Substitutions in a nanobody against an adenosyl cobinamide kinase

The target was adenosyl cobinamide kinase/adenosyl cobinamide phosphate guanylyltransferase from Eubacterium.

Target sequence: MLKLFIGGNSQGHNDLAIKAYNGIIADGKEDSIESIENADVIVNYHEFVRKIMENGKDPLEFSQNINAKAVACDEVGCGVVPMDKKQILYREAVGRSCCILAERAERVTRVICGIGVIIK

Starting nanobody, numbered sequentially along the chain: QVQLVESGGGLVQAGGSLRLSCAASESIFSFNLIGWFRQAPGPEREFVATINISNGKTYYRNSVKGRFTISRDNAKNTVYLQMNNMKPEDTAVYYCAATSKSYSLDPARYDYWGQGTQVTVSS

Folding the sequences together gives this model.
Amino acid sequence: MLKLFIGGNSQGHNDLAIKAYNGIIADGKEDSIESIENADVIVNYHEFVRKIMENGKDPLEFSQNINAKAVACDEVGCGVVPMDKKQILYREAVGRSCCILAERAERVTRVICGIGVIIK
Amino acid sequence: QVQLVESGGGLVQAGGSLRLSCAASESIFSFNLIGWFRQAPGPEREFVATINISNGKTYYRNSVKGRFTISRDNAKNTVYLQMNNMKPEDTAVYYCAATSKSYSLDPARYDYWGQGTQVTVSS
């Protein structure tokens, strides 16, 4: 059963996802797609979305099929309007990916300054 | 300091089996993950199989699932890789690796590495 942790940059949601399940951890920014697909806990999921897009692949398909038990994703798209089309596509892809994860998740927690608020 | 010593490599015919051993110089419970990686002629080491020491959960590269089994003997501080139905593409130097600080499958996250054992699968 998936638990989703979302928050703005550096709000502590990665740490909460790691604590939520004792298993293999992958970092969407630093780790390979194969490692992330096999992980139990994924942090920086928004960077995984970026990695998938840079490889010409569909992040929505990956978000439907990952087997992780805990995922942490930044709330990309909270703030000023992006200046170029590439950033707009990225922000949309993260948002849509998070919607897929949230629909699959047993629990969704929004994390603000290290404090989790259950919203599902 | 921490030493990992691989053994069991060699030459095997396609379809055959080998069992690799990784003996640790200290208790395997001092690590979070112990796993096997391999490097064929080419640039990078690839994940093969890893075991989480605290809960016993195992993880496999997709291409070896159903053919390879990672296991451990806690009393001997040894981790094994049983490789069945071997194929020429399994030819590589196999490395045992361990980490106490990371829970990732990527080789860059592993702090301790053995010296490697050659596995060659002939047609």
């Amino acid at each position: 059963m998936l638990k989703l942790f979302i928050g703005g940059n550096s709000q502590g949601h990665n740490d909460l996802a790691i604590k939520a399940y004792n298993g293999i951890i992958a970092d969407g920014k630093e780790d390979s797609i194969e490692s992330i697909e096999n992980a139990d806990v994924i942090v920086n999921y928004h960077e995984f979305v970026r990695k998938i897009m840079e490889n010409g692949k569909d992040p929505l398909e990956f978000s439907q099929n990952i087997n992780a038990k805990a995922v942490a994703c930044d709330e990309v798209g909270c703030g000023v309007v992006p200046m170029d089309k590439k950033q707009i596509l990225y922000r949309e892809a993260v948002g849509r990916s998070c919607c897929i994860l949230a629909e699959r998740a047993e629990r969704v927690t929004r994390v603000i300054c290290g404090i989790g608020v259950i919203i599902k | 300091q921490v030493q990992l010593v691989e053994s069991g490599g060699g030459l095997v015919q396609a379809g055959g089996s080998l069992r690799l051993s990784c003996a640790a110089s200290e208790s395997i419970f001092s690590f979070n993950l112990i796993g096997w990686f391999r490097q064929a002629p080419g640039p990078e080491r690839e994940f093969v199989a890893t075991i989480n020491i605290s809960n016993g959960k195992t993880y496999y590269r997709n291409s070896v699932k159903g053919r390879f089994t990672i296991s451990r003997d806690n009393a001997k501080n040894t981790v094994y890789l049983q490789m069945n139905n071997m194929k020429p593409e399994d030819t590589a130097v196999y490395y045992c690796a361990a980490t106490s600080k990371s829970y990732s499958l990527d080789p860059a996250r592993y702090d301790y590495w053995g010296q490697g054992t050659q596995v060659t699968v002939s047609s």

Every structure and every change in binding described here came from computation, not from experiment.

Round 1. The substitutions were L33->H/L105->D. In the starting nanobody, L33 in CDR1 lay against the target's I24, and L105 in CDR3 touched both I24 and N38. The variant scored far below the parent, the best design so far, and was dropped. No reliable binding mode was predicted for it. Both leucines had been covering the same hydrophobic side chain, and putting polar or charged groups there probably cost desolvation with little in return, although either change could have been responsible.

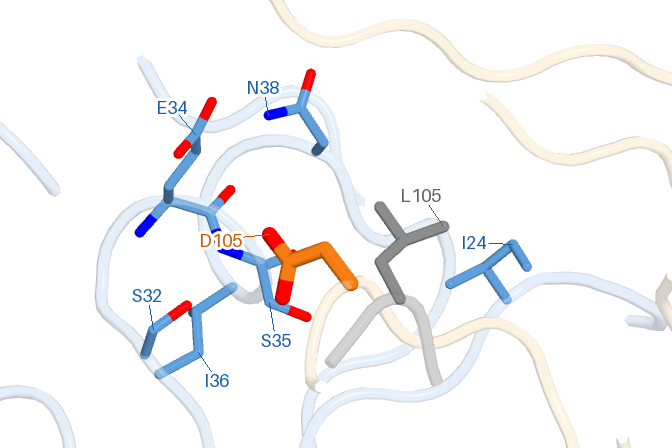
L105->D, with the variant laid onto the parent's pose near target I24, S35 and N38; the old side chain is gray, the new one orange and the target's residues blue. Dashes in these pictures mark polar contacts in a single prediction; the discussion ignores those that don't recur across predictions.

Round 2. K57->G/S104->L changed a CDR2 lysine that formed a salt bridge with the target's D40 and a CDR3 serine that only grazed its I24, I25 and D31. This pair also ranked far worse than the parent, and the model could not place it with confidence. Glycine cannot supply the salt bridge and makes the backbone more flexible, while leucine may have been too bulky or too nonpolar beside D31. The two effects could not be separated.

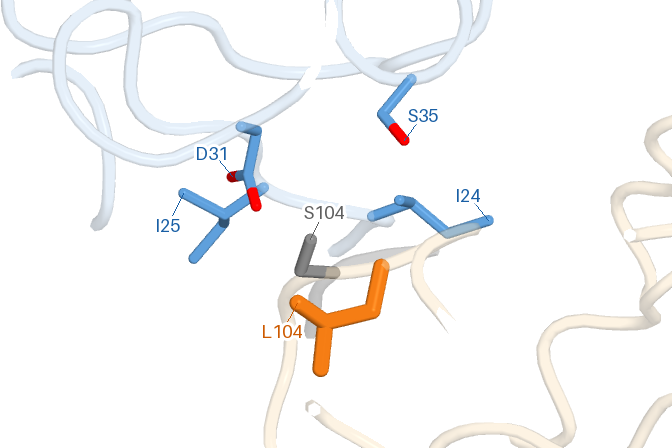
S104->L beside target I24, I25, D31 and S35.

Round 3. In N52->I/A108->P, the CDR2 asparagine had only brushed the target's G23, and the CDR3 alanine had no persistent contact with the target. The variant outperformed the parent in silico, and both substitutions were carried forward. I52 rested against the target's G23 and I24, while P108 stayed off the interface. Extra nonpolar coverage of that loop is a plausible explanation, but the proline may also have helped by stiffening CDR3.

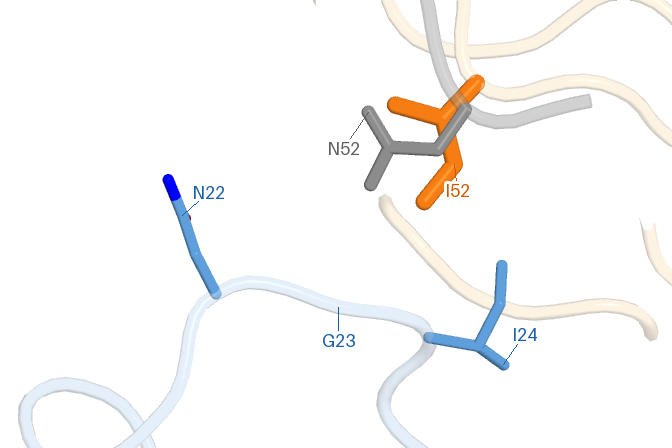
N52->I next to target N22, G23 and I24.

Round 4. D106->R reversed a charge in CDR3. The aspartate had hydrogen-bonded to the target's S32, including its backbone, and to S35, while sitting against the like-charged D31. The variant ranked about level with the parent, which was retained. R106 formed salt bridges with the target's E30 and D31 but gave up the serine hydrogen bonds. The nanobody's R109 also lost its salt bridge to D31, and its R61 no longer lay against the target's E34. The better charge match seems to have been offset by these losses.

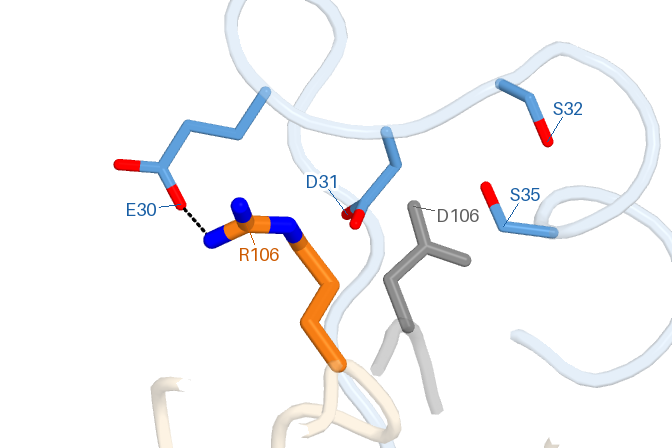
D106->R among target E30, D31, S32 and S35.

Round 5. K57->R/D106->K replaced the lysine paired with the target's D40 and the aspartate bonded to its S32 and S35. The result was expected to be a much weaker binder than the parent, and no dependable complex emerged. Since arginine had been tolerated at 106, positive charge there was unlikely to be the whole explanation. Lysine may have compensated less well for the lost hydrogen bonds, or the bulkier arginine at 57 may have disturbed the pairing with D40.

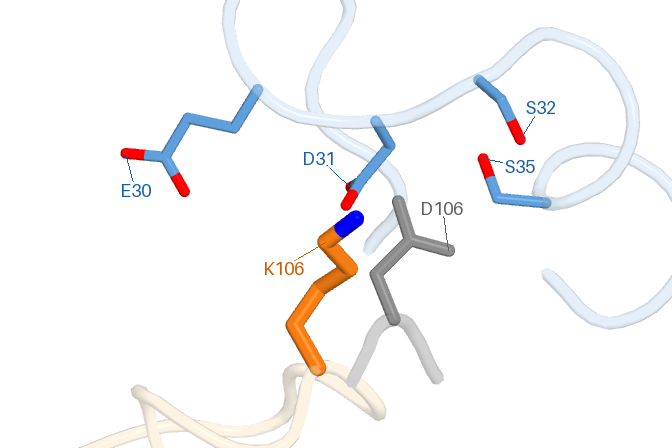
D106->K with target E30, D31, S32 and S35.

Round 6. Y103->P altered a CDR3 residue that lay against the target's I25, a strand residue, and shared a main-chain hydrogen bond with it. The variant scored below the parent and was set aside. P103 kept that hydrogen bond and touched both I24 and I25, so no lost contact accounted for the drop. Perhaps the small ring covered I25 less well than tyrosine, or its restricted backbone strained the loop.

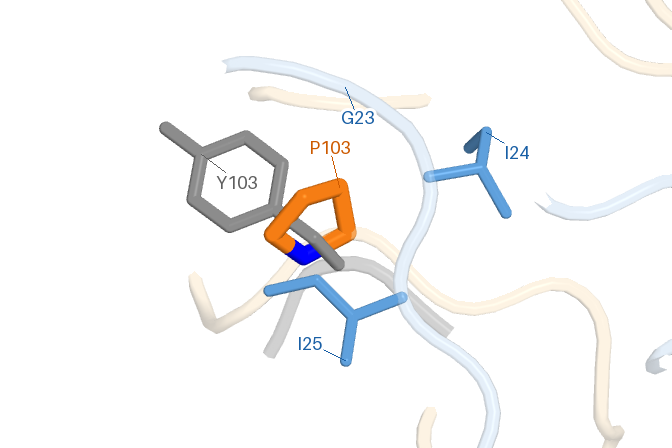
Y103->P alongside target G23, I24 and I25.

Round 7. The next pair was F29->S/I52->Y. F29 in CDR1 had no lasting contact with the target, whereas I52 lay on its G23 and I24. This design ranked better than the parent and took its place. Y52 touched the same target residues, and S29 remained away from the interface. A flat aromatic ring may fit well over the backbone that a glycine leaves exposed, but the contacts did not distinguish this from an indirect effect of removing the phenylalanine.

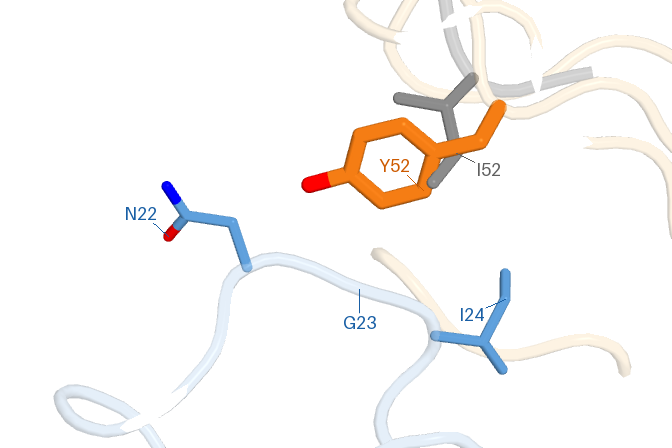
I52->Y by target N22, G23 and I24.

Round 8. L33->T/Y59->W changed two residues that touched the target's I24; Y59, in CDR2, also lay against D40 and hydrogen-bonded to it. The variant underperformed the parent by a wide margin in silico, with no convincing docked arrangement. Threonine offers less hydrophobic reach than leucine, and tryptophan is larger than tyrosine and lacks its hydroxyl. Either change could have disrupted the fit around I24.

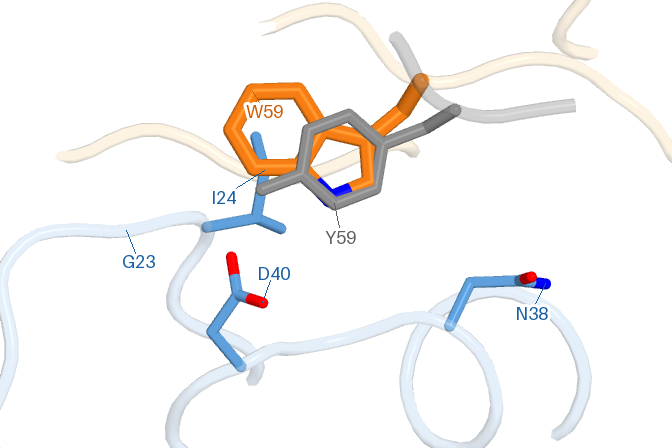
Y59->W near target G23, I24, N38 and D40.

Round 9. D106->E lengthened by a methylene the acidic side chain that bonded to the target's S32 and S35 and sat next to D31. The variant was expected to be a stronger binder and became the new parent. E106 made the same kinds of contact and was still close to D31, while the nanobody's R109 lost its salt bridge to that residue. The contacts alone therefore did not explain the gain. The extra reach may have let the carboxylate meet the serines with better geometry.

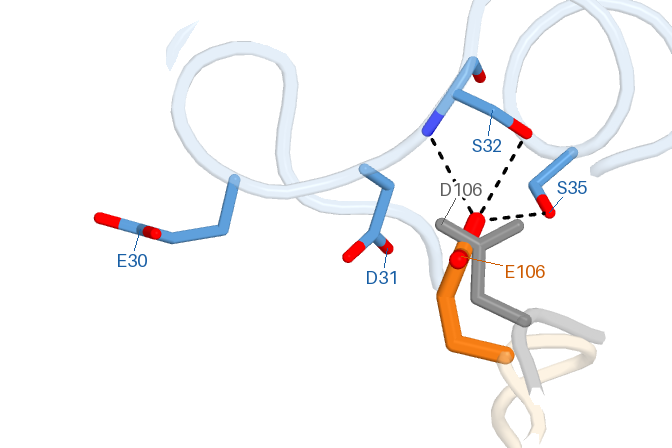
D106->E among target E30, D31, S32 and S35.

Round 10. With K57->R/S104->K, the changes fell on the salt-bridge partner of the target's D40 and on a serine in only glancing contact with its I25 and D31. The pair ranked worse than the parent. K104 leaned on I25 and formed salt bridges with the target's E30 and D31, and the nanobody's R109 also paired with E30. However, R57 contacted and hydrogen-bonded to the target's Y21 instead of D40, and L105 came away from the target's S35. The new ion pairs, probably solvent-exposed, apparently did not repay those losses.

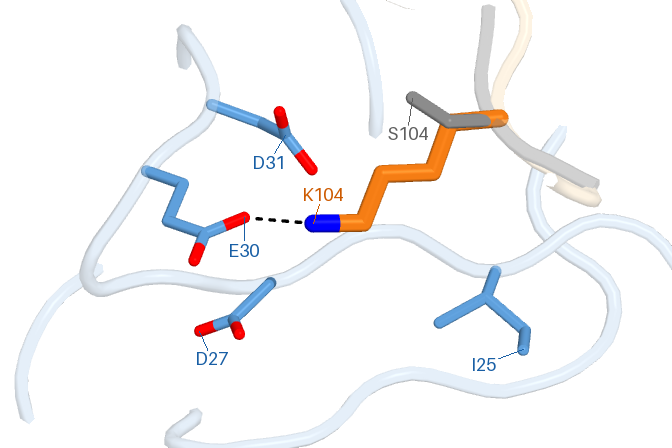
S104->K with target I25, D27, E30 and D31.

Round 11. Y52->L/L105->T replaced a tyrosine that in the current parent lay over the target's N22 and G23, and a leucine that touched its I24 and S35. The variant scored far below the parent. The nanobody shifted on the target, with L52 still on N22 and G23, and T105 hydrogen-bonding to S35 but no longer reaching I24. Lost hydrophobic contact at 105 would be consistent with round 1, though removing the ring at 52 may have contributed.

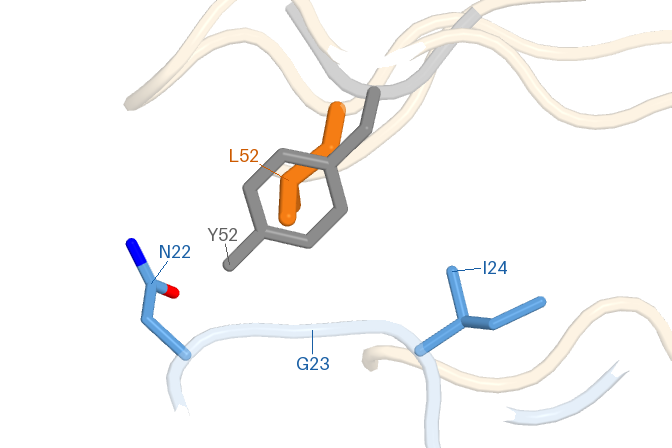
Y52->L next to target N22, G23 and I24.

Round 12. Y103->T/L105->N changed both the CDR3 tyrosine set against the target's I25 and the leucine on its I24 and S35. A much weaker binder was predicted, and its position on the target was uncertain. Smaller, polar side chains probably left the adjacent isoleucines poorly covered. Threonine could in principle have kept the main-chain hydrogen bond to I25, which suggests that this bond was not sufficient on its own.

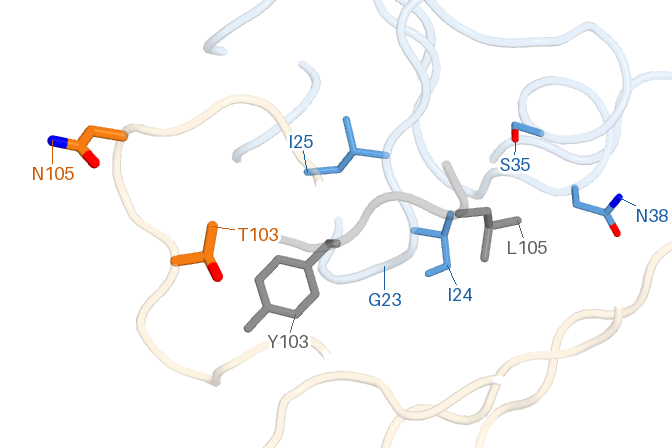
Y103->T/L105->N, with the variant laid onto the parent's pose near target I24, I25, S35 and N38.

Round 13. Y52->F/S104->R took the hydroxyl off the ring lying on the target's N22 and G23, and replaced the serine that skimmed its I25 and D31. The design underperformed the parent in silico. F52 kept its neighbors and added I24, R104 formed salt bridges with the target's D27, E30 and D31, and the nanobody's S54, Y59 and Y60 gained contacts with the target's N22 or N38. In exchange, L105 and E106 lost touch with the target's S35, and framework residue N62 lost a backbone hydrogen bond to its E34. As in round 10, a long basic residue at 104 may have drawn CDR3 away from the helix bearing S35, though the missing hydroxyl could also have mattered.

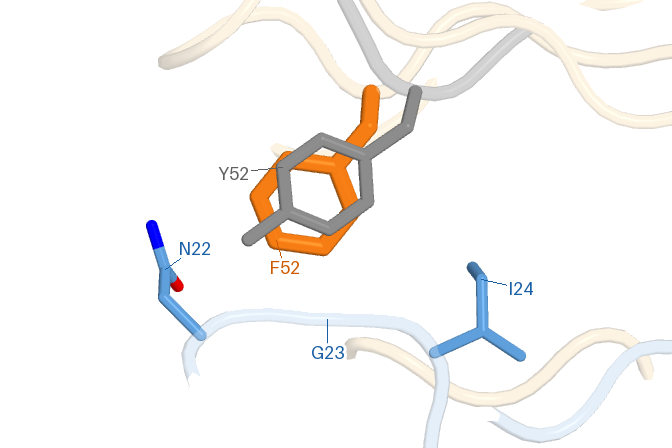
Y52->F by target N22, G23 and I24.

Round 14. E106->I removed the carboxylate that lay beside the target's D31 and hydrogen-bonded to its S32 and S35. The variant ranked worse than the parent. I106 touched E30 and D31 without bonding to the serines, and the contacts from nanobody L105 to target S35 and from N62 to E34 disappeared. New bonds from Y60 to the target's N38 and from R109 to its E30 evidently did not compensate. The glutamate's hydrogen bonds seem to have been worth more than relief from charge repulsion.

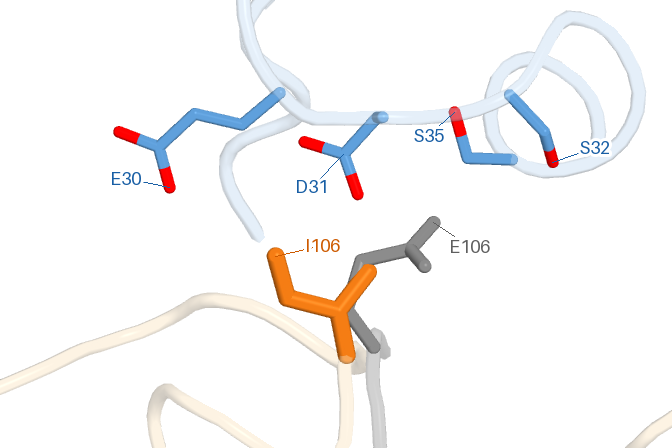
E106->I among target E30, D31, S32 and S35.

Round 15. Y59->R/Y103->V replaced the tyrosine that touched the target's I24 and bonded to D40, along with the tyrosine paired with its I25. The variant scored far below the parent. The nanobody moved to a different position, in which R59 had no consistent target contact, V103 scarcely reached I25, and K57 lost its salt bridge to D40. Although arginine might seem a natural partner for D40, it did not engage it. Losing both rings probably removed too much support, with the share of each unknown.

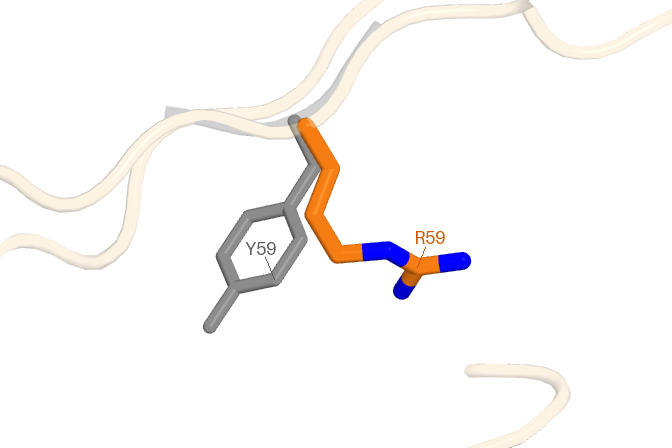
Y59->R, with the parent laid onto the variant's pose and no target residue near enough to be drawn.

The best design overall came from round 9 and carried F29->S/N52->Y/D106->E/A108->P relative to the start. It ranked far better than the starting nanobody and had a confidently predicted interface.

Final sequence: QVQLVESGGGLVQAGGSLRLSCAASESISSFNLIGWFRQAPGPEREFVATIYISNGKTYYRNSVKGRFTISRDNAKNTVYLQMNNMKPEDTAVYYCAATSKSYSLEPPRYDYWGQGTQVTVSS

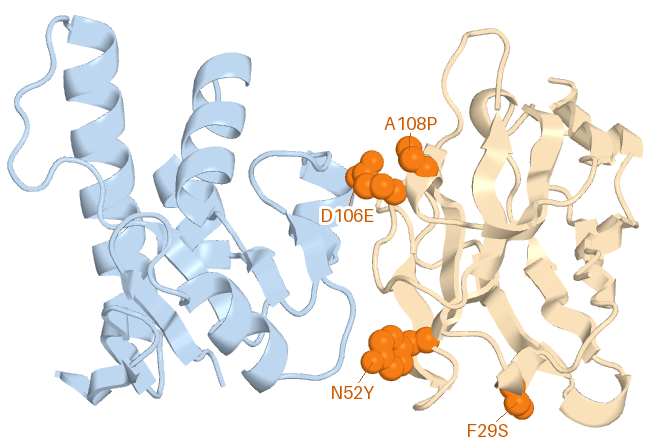
The whole final complex, with the target pale blue, the nanobody pale orange and the side chains that differ from the start as orange spheres.

The predictions favored a binder that covers the target's I24 and I25 with hydrophobic side chains: leucines at nanobody positions 33 and 105, and tyrosines at 59 and 103, the latter also making a main-chain hydrogen bond to I25. Beside this core, they favored tyrosine at 52 over the target's N22 and G23, lysine at 57 joining Y59 in holding D40, and glutamate at 106 bonding to S32 and S35 despite the nearby D31. They disfavored smaller or more polar residues in the core, replacement of K57 or Y59, and larger residues in place of S104, even basic ones that reached the target's acidic D27, E30 or D31. Most of this evidence came from paired substitutions, so only the preferences at 103 and 106 were tested in isolation.